# Substitutions in a minibinder against GreA

The target was GreA, a bacterial transcription elongation factor, here from Chloroflexota. The site spanned strands, loops and parts of helices, mixing hydrophobic and charged side chains.

Target sequence: MPDNTVHYLTPQGYQELQEKLHHLRTVRRQEIAERLHLAMSEGGDLAENAEYEDAKNEQAFLEGEIMRLEDILSTAEIIEDNAPKDSVSLGNRVTLREVGVKDTEVYHLVGPAEANPRVGRISHQSPLGQALMGKQVGERVVVKAPDGEIEFEVLAID

Starting binder, 64 residues: GPSPLEAVFRRVMRRLGDRLDGMTPDELRDEFMAMVYIDYDDDSDENRREAERDFAALLARANQ

Structure prediction before any mutation:
Amino acid sequence: MPDNTVHYLTPQGYQELQEKLHHLRTVRRQEIAERLHLAMSEGGDLAENAEYEDAKNEQAFLEGEIMRLEDILSTAEIIEDNAPKDSVSLGNRVTLREVGVKDTEVYHLVGPAEANPRVGRISHQSPLGQALMGKQVGERVVVKAPDGEIEFEVLAID
Amino acid sequence: GPSPLEAVFRRVMRRLGDRLDGMTPDELRDEFMAMVYIDYDDDSDENRREAERDFAALLARANQ
């Protein structure tokens, strides 16, 4: 039942995750080790030491995040910017307009690991991303939201 | 054009319409975050925290 999930990353996404992993492996790991060392030097019963428990929990979270990034980077496939643009696929930039609205929105479809709503990078696995995959310019896309459905029209694929 | 999170904020405000009159900031934040979820992977606490900070700034500008 092993599953070798391939993680698709843009070249920039790969670099950003490498830098994050380096930071976690060096800076963050050192900081938490220092907190653990300091907490253990206070003496007394470690089971009742809140600082030790907090640092231990952060260490577990840190090591889990490191393992996640290592897995992503070790199984990454780089998305080159040479895919056809006749239908929406991973790596494309898609211009949308909500039906009945004047403004447009531009989204860059990427893998989950480099998604970043602040810069318009959406995961192809998100509700909107899934609805967009395979669509052509002129098609309408319906996405479920908590208060009902949102309908978009695909205006451009780049 | 508006930033991606500003576009989401405007969409939420439009869809809520008259219901805004009875909403607390916390309720509005929850609606905003639910709409942002459509766009990104839930297992990123960093992205969630950034969106919540941006919501606070967007709300402050809307109230000026």
């Amino acid at each position: 039942m092993p599953d070798n999930t391939v993680h698709y990353l843009t070249p920039q996404g790969y670099q950003e995750l490498q830098e994050k992993l380096h930071h976690l492996r060096t800076v963050r790991r050192q900081e938490i080790a220092e907190r653990l060392h300091l907490a253990m030097s206070e003496g007394g019963d470690l089971a009742e030491n809140a600082e030790y428990e907090d640092a231990k929990n952060e260490q577990a979270f840190l090591e889990g995040e490191i393992m996640r990034l290592e897995d992503i980077l070790s199984t990454a496939e780089i998305i080159e910017d040479n895919a056809p643009k006749d239908s929406v696929s991973l790596g494309n930039r898609v211009t949308l307009r909500e039906v009945g609205v004047k403004d447009t929105e531009v989204y860059h479809l990427v893998g989950p690991a480099e998604a970043n709503p602040r810069v318009g990078r959406i995961s192809h696995q998100s509700p909107l991303g899934q609805a967009l995959m395979g669509k052509q310019v002129g098609e309408r896309v319906v996405v479920k939201a908590p208060d009902g459905e949102i309908e978009f029209e695909v205006l451009a694929i780049d | 054009g508006p930033s991606p999170l500003e576009a989401v904020f405007r969409r939420v405000m439009r869809r809520l319409g008259d219901r805004l009159d009875g909403m607390t900031p916390d309720e509005l934040r929850d609606e905003f975050m639910a709409m942002v979820y459509i766009d990104y992977d839930d297992d990123s606490d960093e992205n969630r925290r950034e969106a919540e900070r941006d919501f606070a700034a967007l709300l402050a500008r809307a109230n000026q």

All structures and binding effects here are computed estimates that experiments would need to confirm. Each mutant was compared with the working design, meaning the best so far, initially the starting binder.

## Glutamine in place of Asp54

This mutant probably bound about as strongly as the start. Asp54, on binder helix 4, formed a salt bridge with target Arg118, whereas glutamine found no lasting partner. The bridge appeared dispensable.

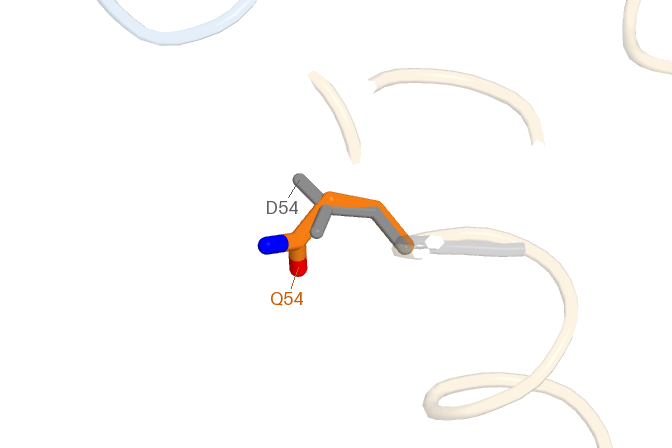
Glutamine (orange) in place of Asp54 (gray), with no target residue (otherwise blue) near enough to draw. Each close-up shows one of several predicted models, with close polar atoms joined by dashes; a bond that most other predictions lack is treated as absent in the text.

## Isoleucine in place of Arg11, glycine in place of Asp41

With this pair, predicted binding worsened sharply. Arg11, on helix 1, had formed salt bridges with target Glu98 and Glu105 and rested against Ile150 and Phe152, while loop residue Asp41 had no stable contact. The mutant could not be placed reliably, but losing the arginine seemed the likelier cause.

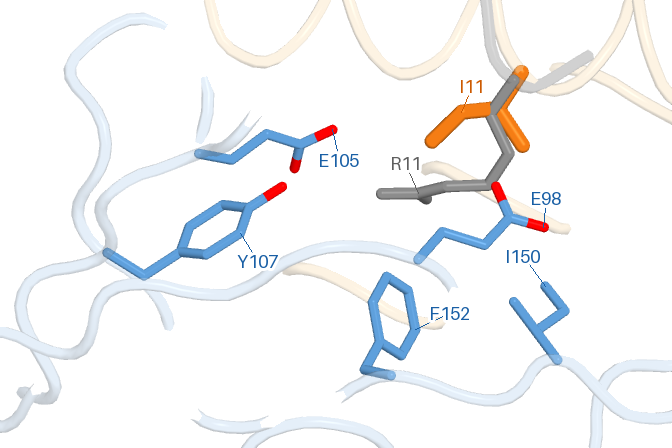
Isoleucine in place of Arg11, with target Glu98, Glu105, Ile150 and Phe152.

## Isoleucine in place of Arg11, glycine in place of Asp39

The modelled grip was far looser, and no dependable bound structure emerged. Besides Arg11, this mutant lost a helix 3 side chain that had touched target Ile122. Glycine can also destabilize helices, so either substitution could have contributed.

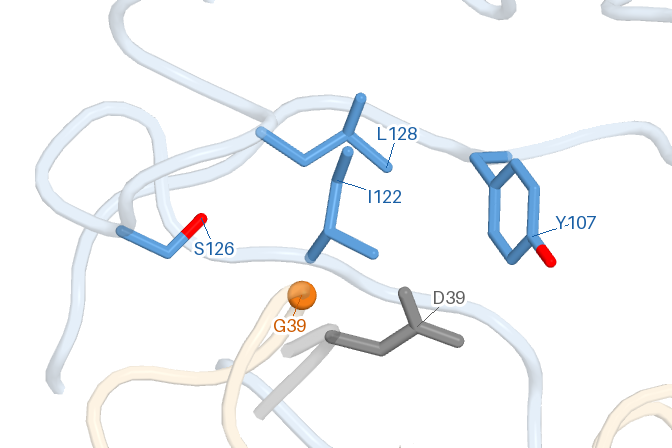
Glycine in place of Asp39, with target Tyr107, Ile122, Ser126 and Leu128.

## Glycine in place of Ala34, asparagine in place of Asp54

This mutant probably bound about as well as the working design. Ala34, on helix 3, had only grazed target Pro146. Asn54 lost the bridge to target Arg118, but binder Glu50 formed one instead, perhaps compensating.

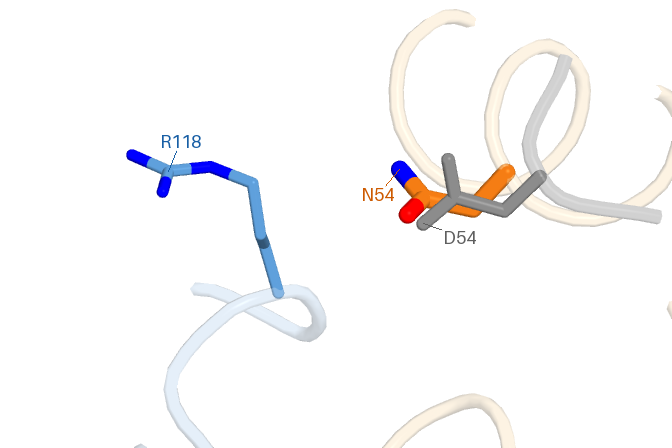
Asparagine in place of Asp54, with target Arg118.

## Tyrosine in place of Arg15

Here predicted binding worsened. Arg15, on helix 1, had paired with target Glu98 and Asp147 and hydrogen-bonded to the Glu149 backbone. Tyrosine offered a hydrogen bond to Glu98 and contact with Ile150. Although binder Arg19 took over the Asp147 bridge, this acidic patch seemed to prefer a positive charge at position 15.

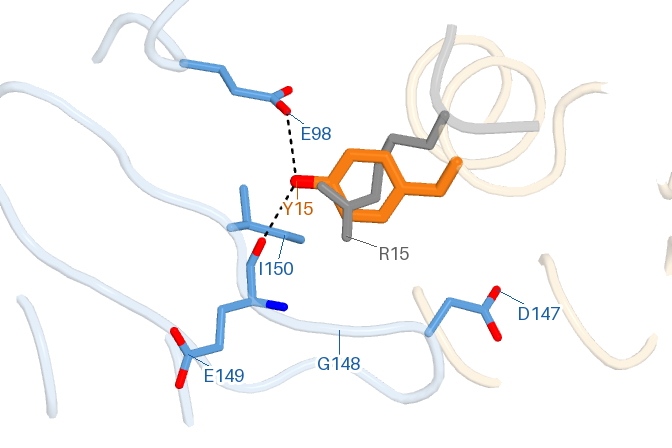
Tyrosine in place of Arg15, with target Glu98, Asp147, Glu149 and Ile150.

## Leucine in place of Val8, tryptophan in place of Met35

The computed grip was about the same. On helix 3, tryptophan kept methionine's contact with target Ile150 and added Ala145, Pro146 and Asp147. Leu8, on helix 1, had no steady partner, and binder Leu5 and Val36 left target Pro117. Gains and losses may have cancelled.

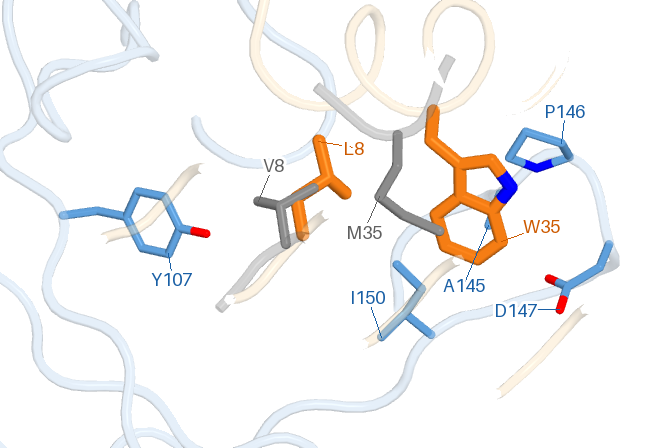
Tryptophan in place of Met35 and leucine in place of Val8, with target Tyr107, Pro146 and Ile150.

## Isoleucine in place of Asp39

This mutant was predicted to bind far more strongly and became the working design. Aspartate had lain against target Ile122, whereas isoleucine nestled against Tyr107 and Leu128, keeping the backbone hydrogen bond to Ser126. Stripping water from an unpaired carboxylate is costly, so a hydrophobic side chain probably suited these nonpolar neighbours much better.

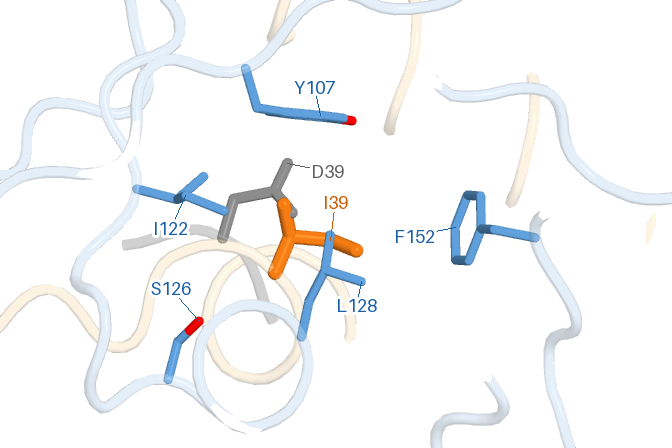
Isoleucine in place of Asp39, with target Tyr107, Ile122, Ser126 and Leu128.

## Tryptophan in place of both Arg11 and Tyr40

Predicted binding fell steeply, leaving no trustworthy model of the complex. Tyr40, on helix 3, had fitted among target Tyr107, Pro117, Gly120, Arg121 and Ile122. A larger ring might have crowded them, but losing the Arg11 salt bridges could also explain the result.

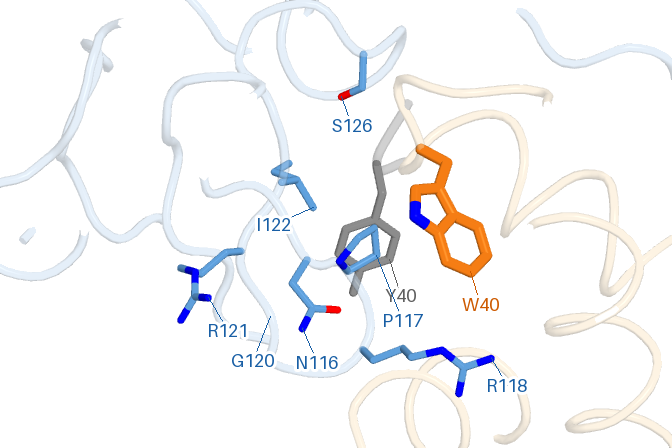
Tryptophan in place of Tyr40, with target Pro117, Gly120, Arg121 and Ile122.

## Glycine in place of Asp41, isoleucine in place of Asp43

The modelled grip tightened, and both loop substitutions joined Ile39 in the working design. Asp43 had only brushed target Pro112, whereas isoleucine lay against Ala115 and Pro117. Gly41 gave up most of aspartate's contact with target Ser126. New hydrophobic contact, loop flexibility or reduced negative charge could each have helped, and neither substitution was tested alone.

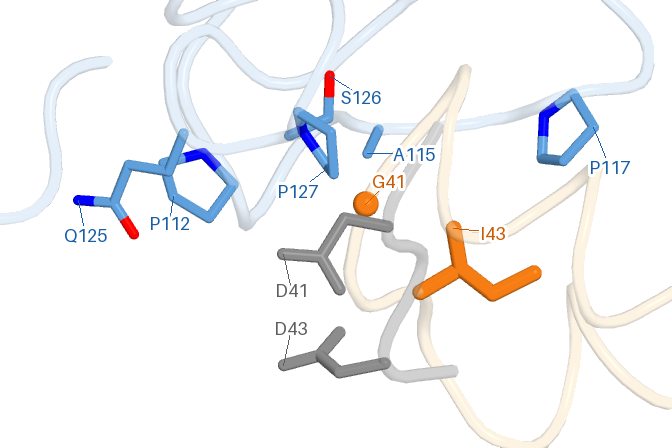
Glycine in place of Asp41 and isoleucine in place of Asp43, with target Ala115, Pro117 and Ser126.

## Leucine in place of Ile38

This helix 3 mutant probably bound about as strongly as the working design. Leucine kept the backbone hydrogen bond with target Leu128 and the contact with Ala145. It also reached Pro127 and Val143, without evident benefit.

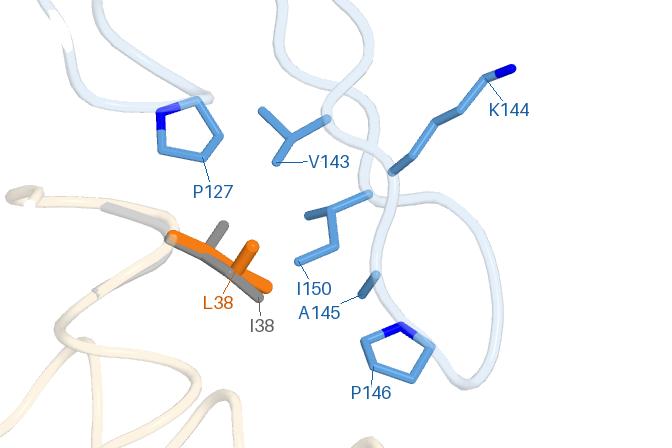
Leucine in place of Ile38, with target Pro127, Val143 and Ala145.

## Arginine in place of Tyr37, histidine in place of Tyr40

Predicted binding held. On helix 3, Arg37 only skimmed target Pro127, where tyrosine had rested. His40 preserved much of the old ring's packing and the backbone hydrogen bond with target Ser123, which may explain the tolerance.

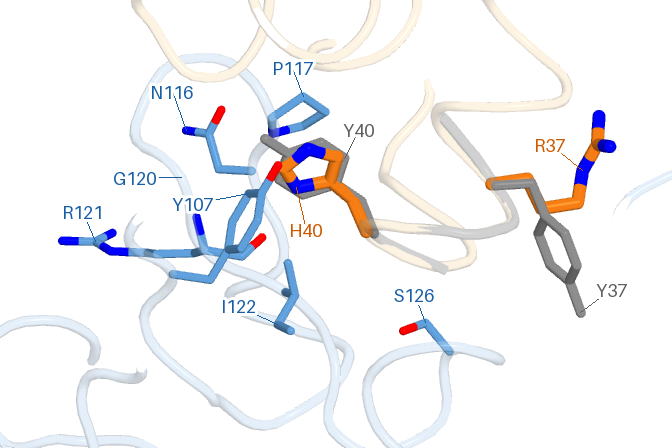
Histidine in place of Tyr40 and arginine in place of Tyr37, with target Tyr107, Pro117 and Ser126.

## Lysine in place of Arg10, valine in place of Asn47

The computed grip was essentially unchanged. On helix 1, lysine lost arginine's salt bridge to target Asp103. On helix 4, valine traded a hydrogen bond to the target's Ala115 backbone for contact with Asn116. Neither original interaction seemed essential.

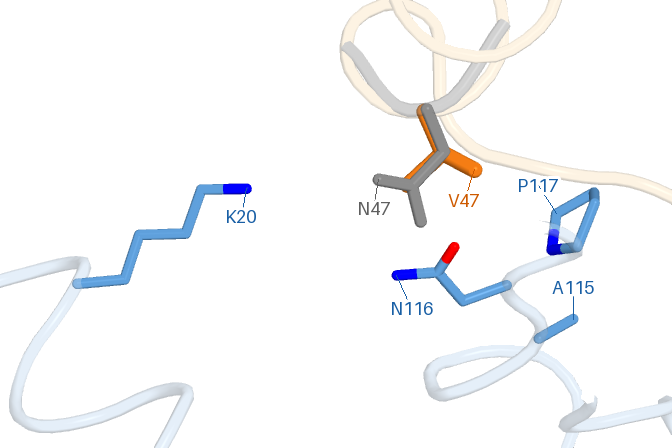
Valine in place of Asn47, with target Ala115, Asn116 and Pro117.

## Alanine in place of Glu50

This helix 4 mutant was expected to bind about equally well. Both side chains touched target Arg118, suggesting that glutamate's charge added little.

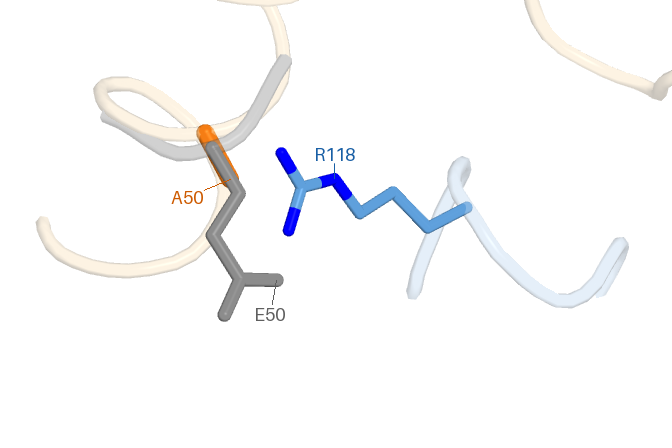
Alanine in place of Glu50, with target Arg118.

## Isoleucine in place of Ala7

With this helix 1 substitution, modelled binding stayed level. Alanine already reached target Glu105, and the bulkier isoleucine found no additional partner.

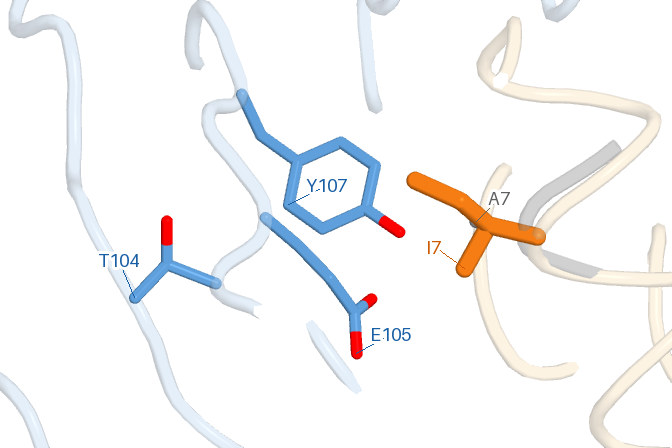
Isoleucine in place of Ala7, with target Thr104, Glu105 and Tyr107.

## Methionine in place of Tyr40, isoleucine in place of Asp45

The predicted grip was neither noticeably tighter nor looser. Methionine touched less of the target but retained Pro117, Ile122 and the backbone bond with Ser123. On helix 4, Ile45 lost aspartate's contact with target Phe61. The contacts did not clearly explain why these losses were tolerated.

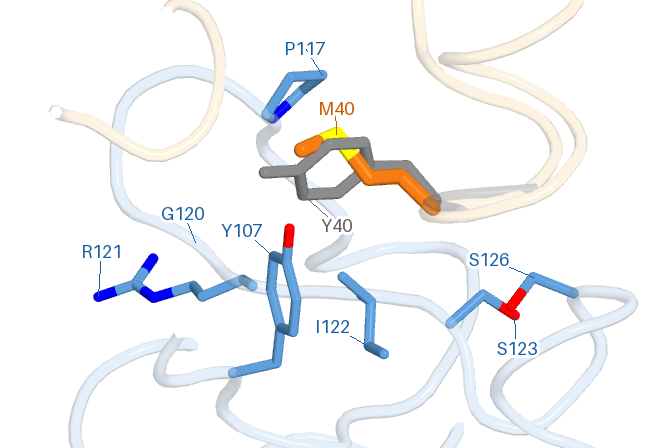
Methionine in place of Tyr40, with target Pro117, Ile122 and Ser123.

## Asparagine in place of Asp54

This single mutant probably bound about as strongly as the working design. The salt bridge to target Arg118 disappeared again, consistent with a minor role.

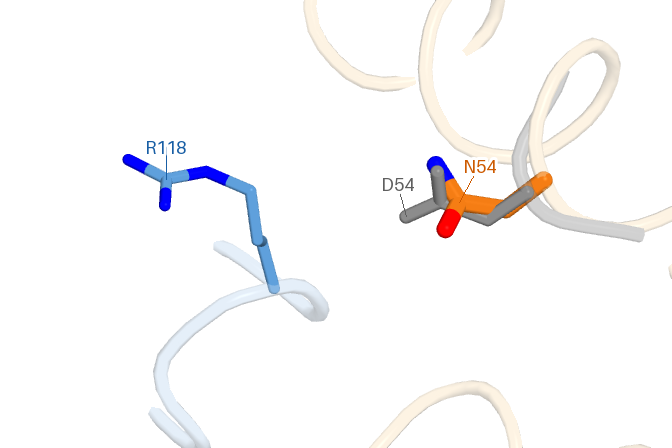
Asparagine in place of Asp54, with target Arg118.

## Aspartate in place of Glu50

Computed binding held steady. The shorter acid kept the contact with target Arg118 and added a salt bridge, whose attraction may only have repaid the cost of displacing water.

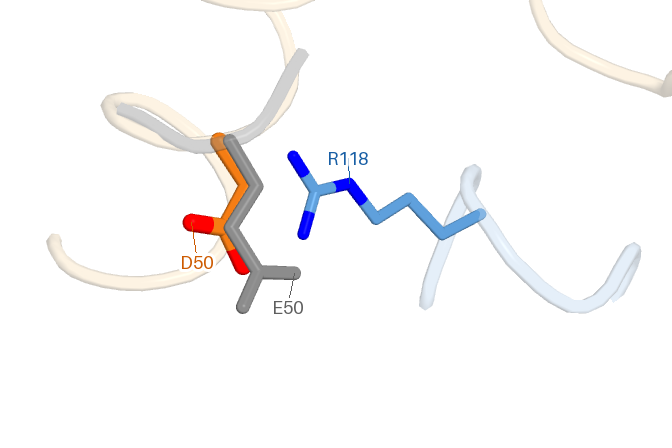
Aspartate in place of Glu50, with target Arg118.

## The resulting design and what GreA wanted

The best design carried isoleucine in place of Asp39, glycine in place of Asp41 and isoleucine in place of Asp43. It was predicted to bind far better than the start.

Final sequence: GPSPLEAVFRRVMRRLGDRLDGMTPDELRDEFMAMVYIIYGDISDENRREAERDFAALLARANQ

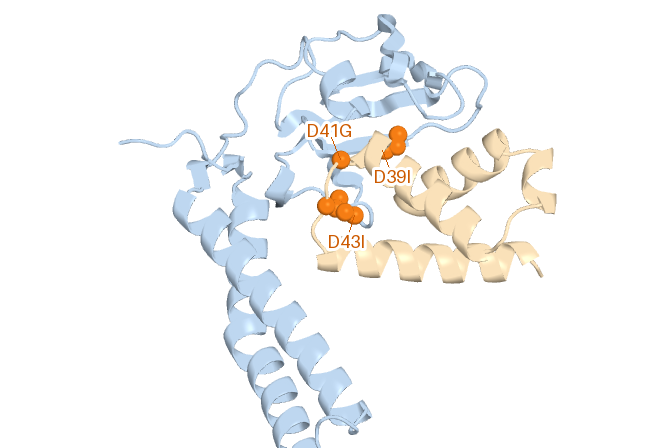
The final complex, with GreA pale blue, the binder pale orange and substituted side chains as orange spheres.

The predictions most clearly favored a hydrophobic side chain, isoleucine, at binder position 39, against target Tyr107 and Leu128. They also favored Gly41 and Ile43 together, with the isoleucine against target Ala115 and Pro117. Binder positions 38 and 40 supplied packing and backbone hydrogen bonds with some latitude: isoleucine or leucine served at 38, and tyrosine, histidine or methionine at 40.

On helix 1, the predictions favored keeping Arg11 and Arg15 facing the target's acidic patch around Glu98. Tyrosine at 15 was a substitution to avoid, and every mutant lacking Arg11 fared far worse, though each carried a second substitution. Extra bulk at binder position 7 and adjusted salt bridges to target Arg118 brought no predicted gain.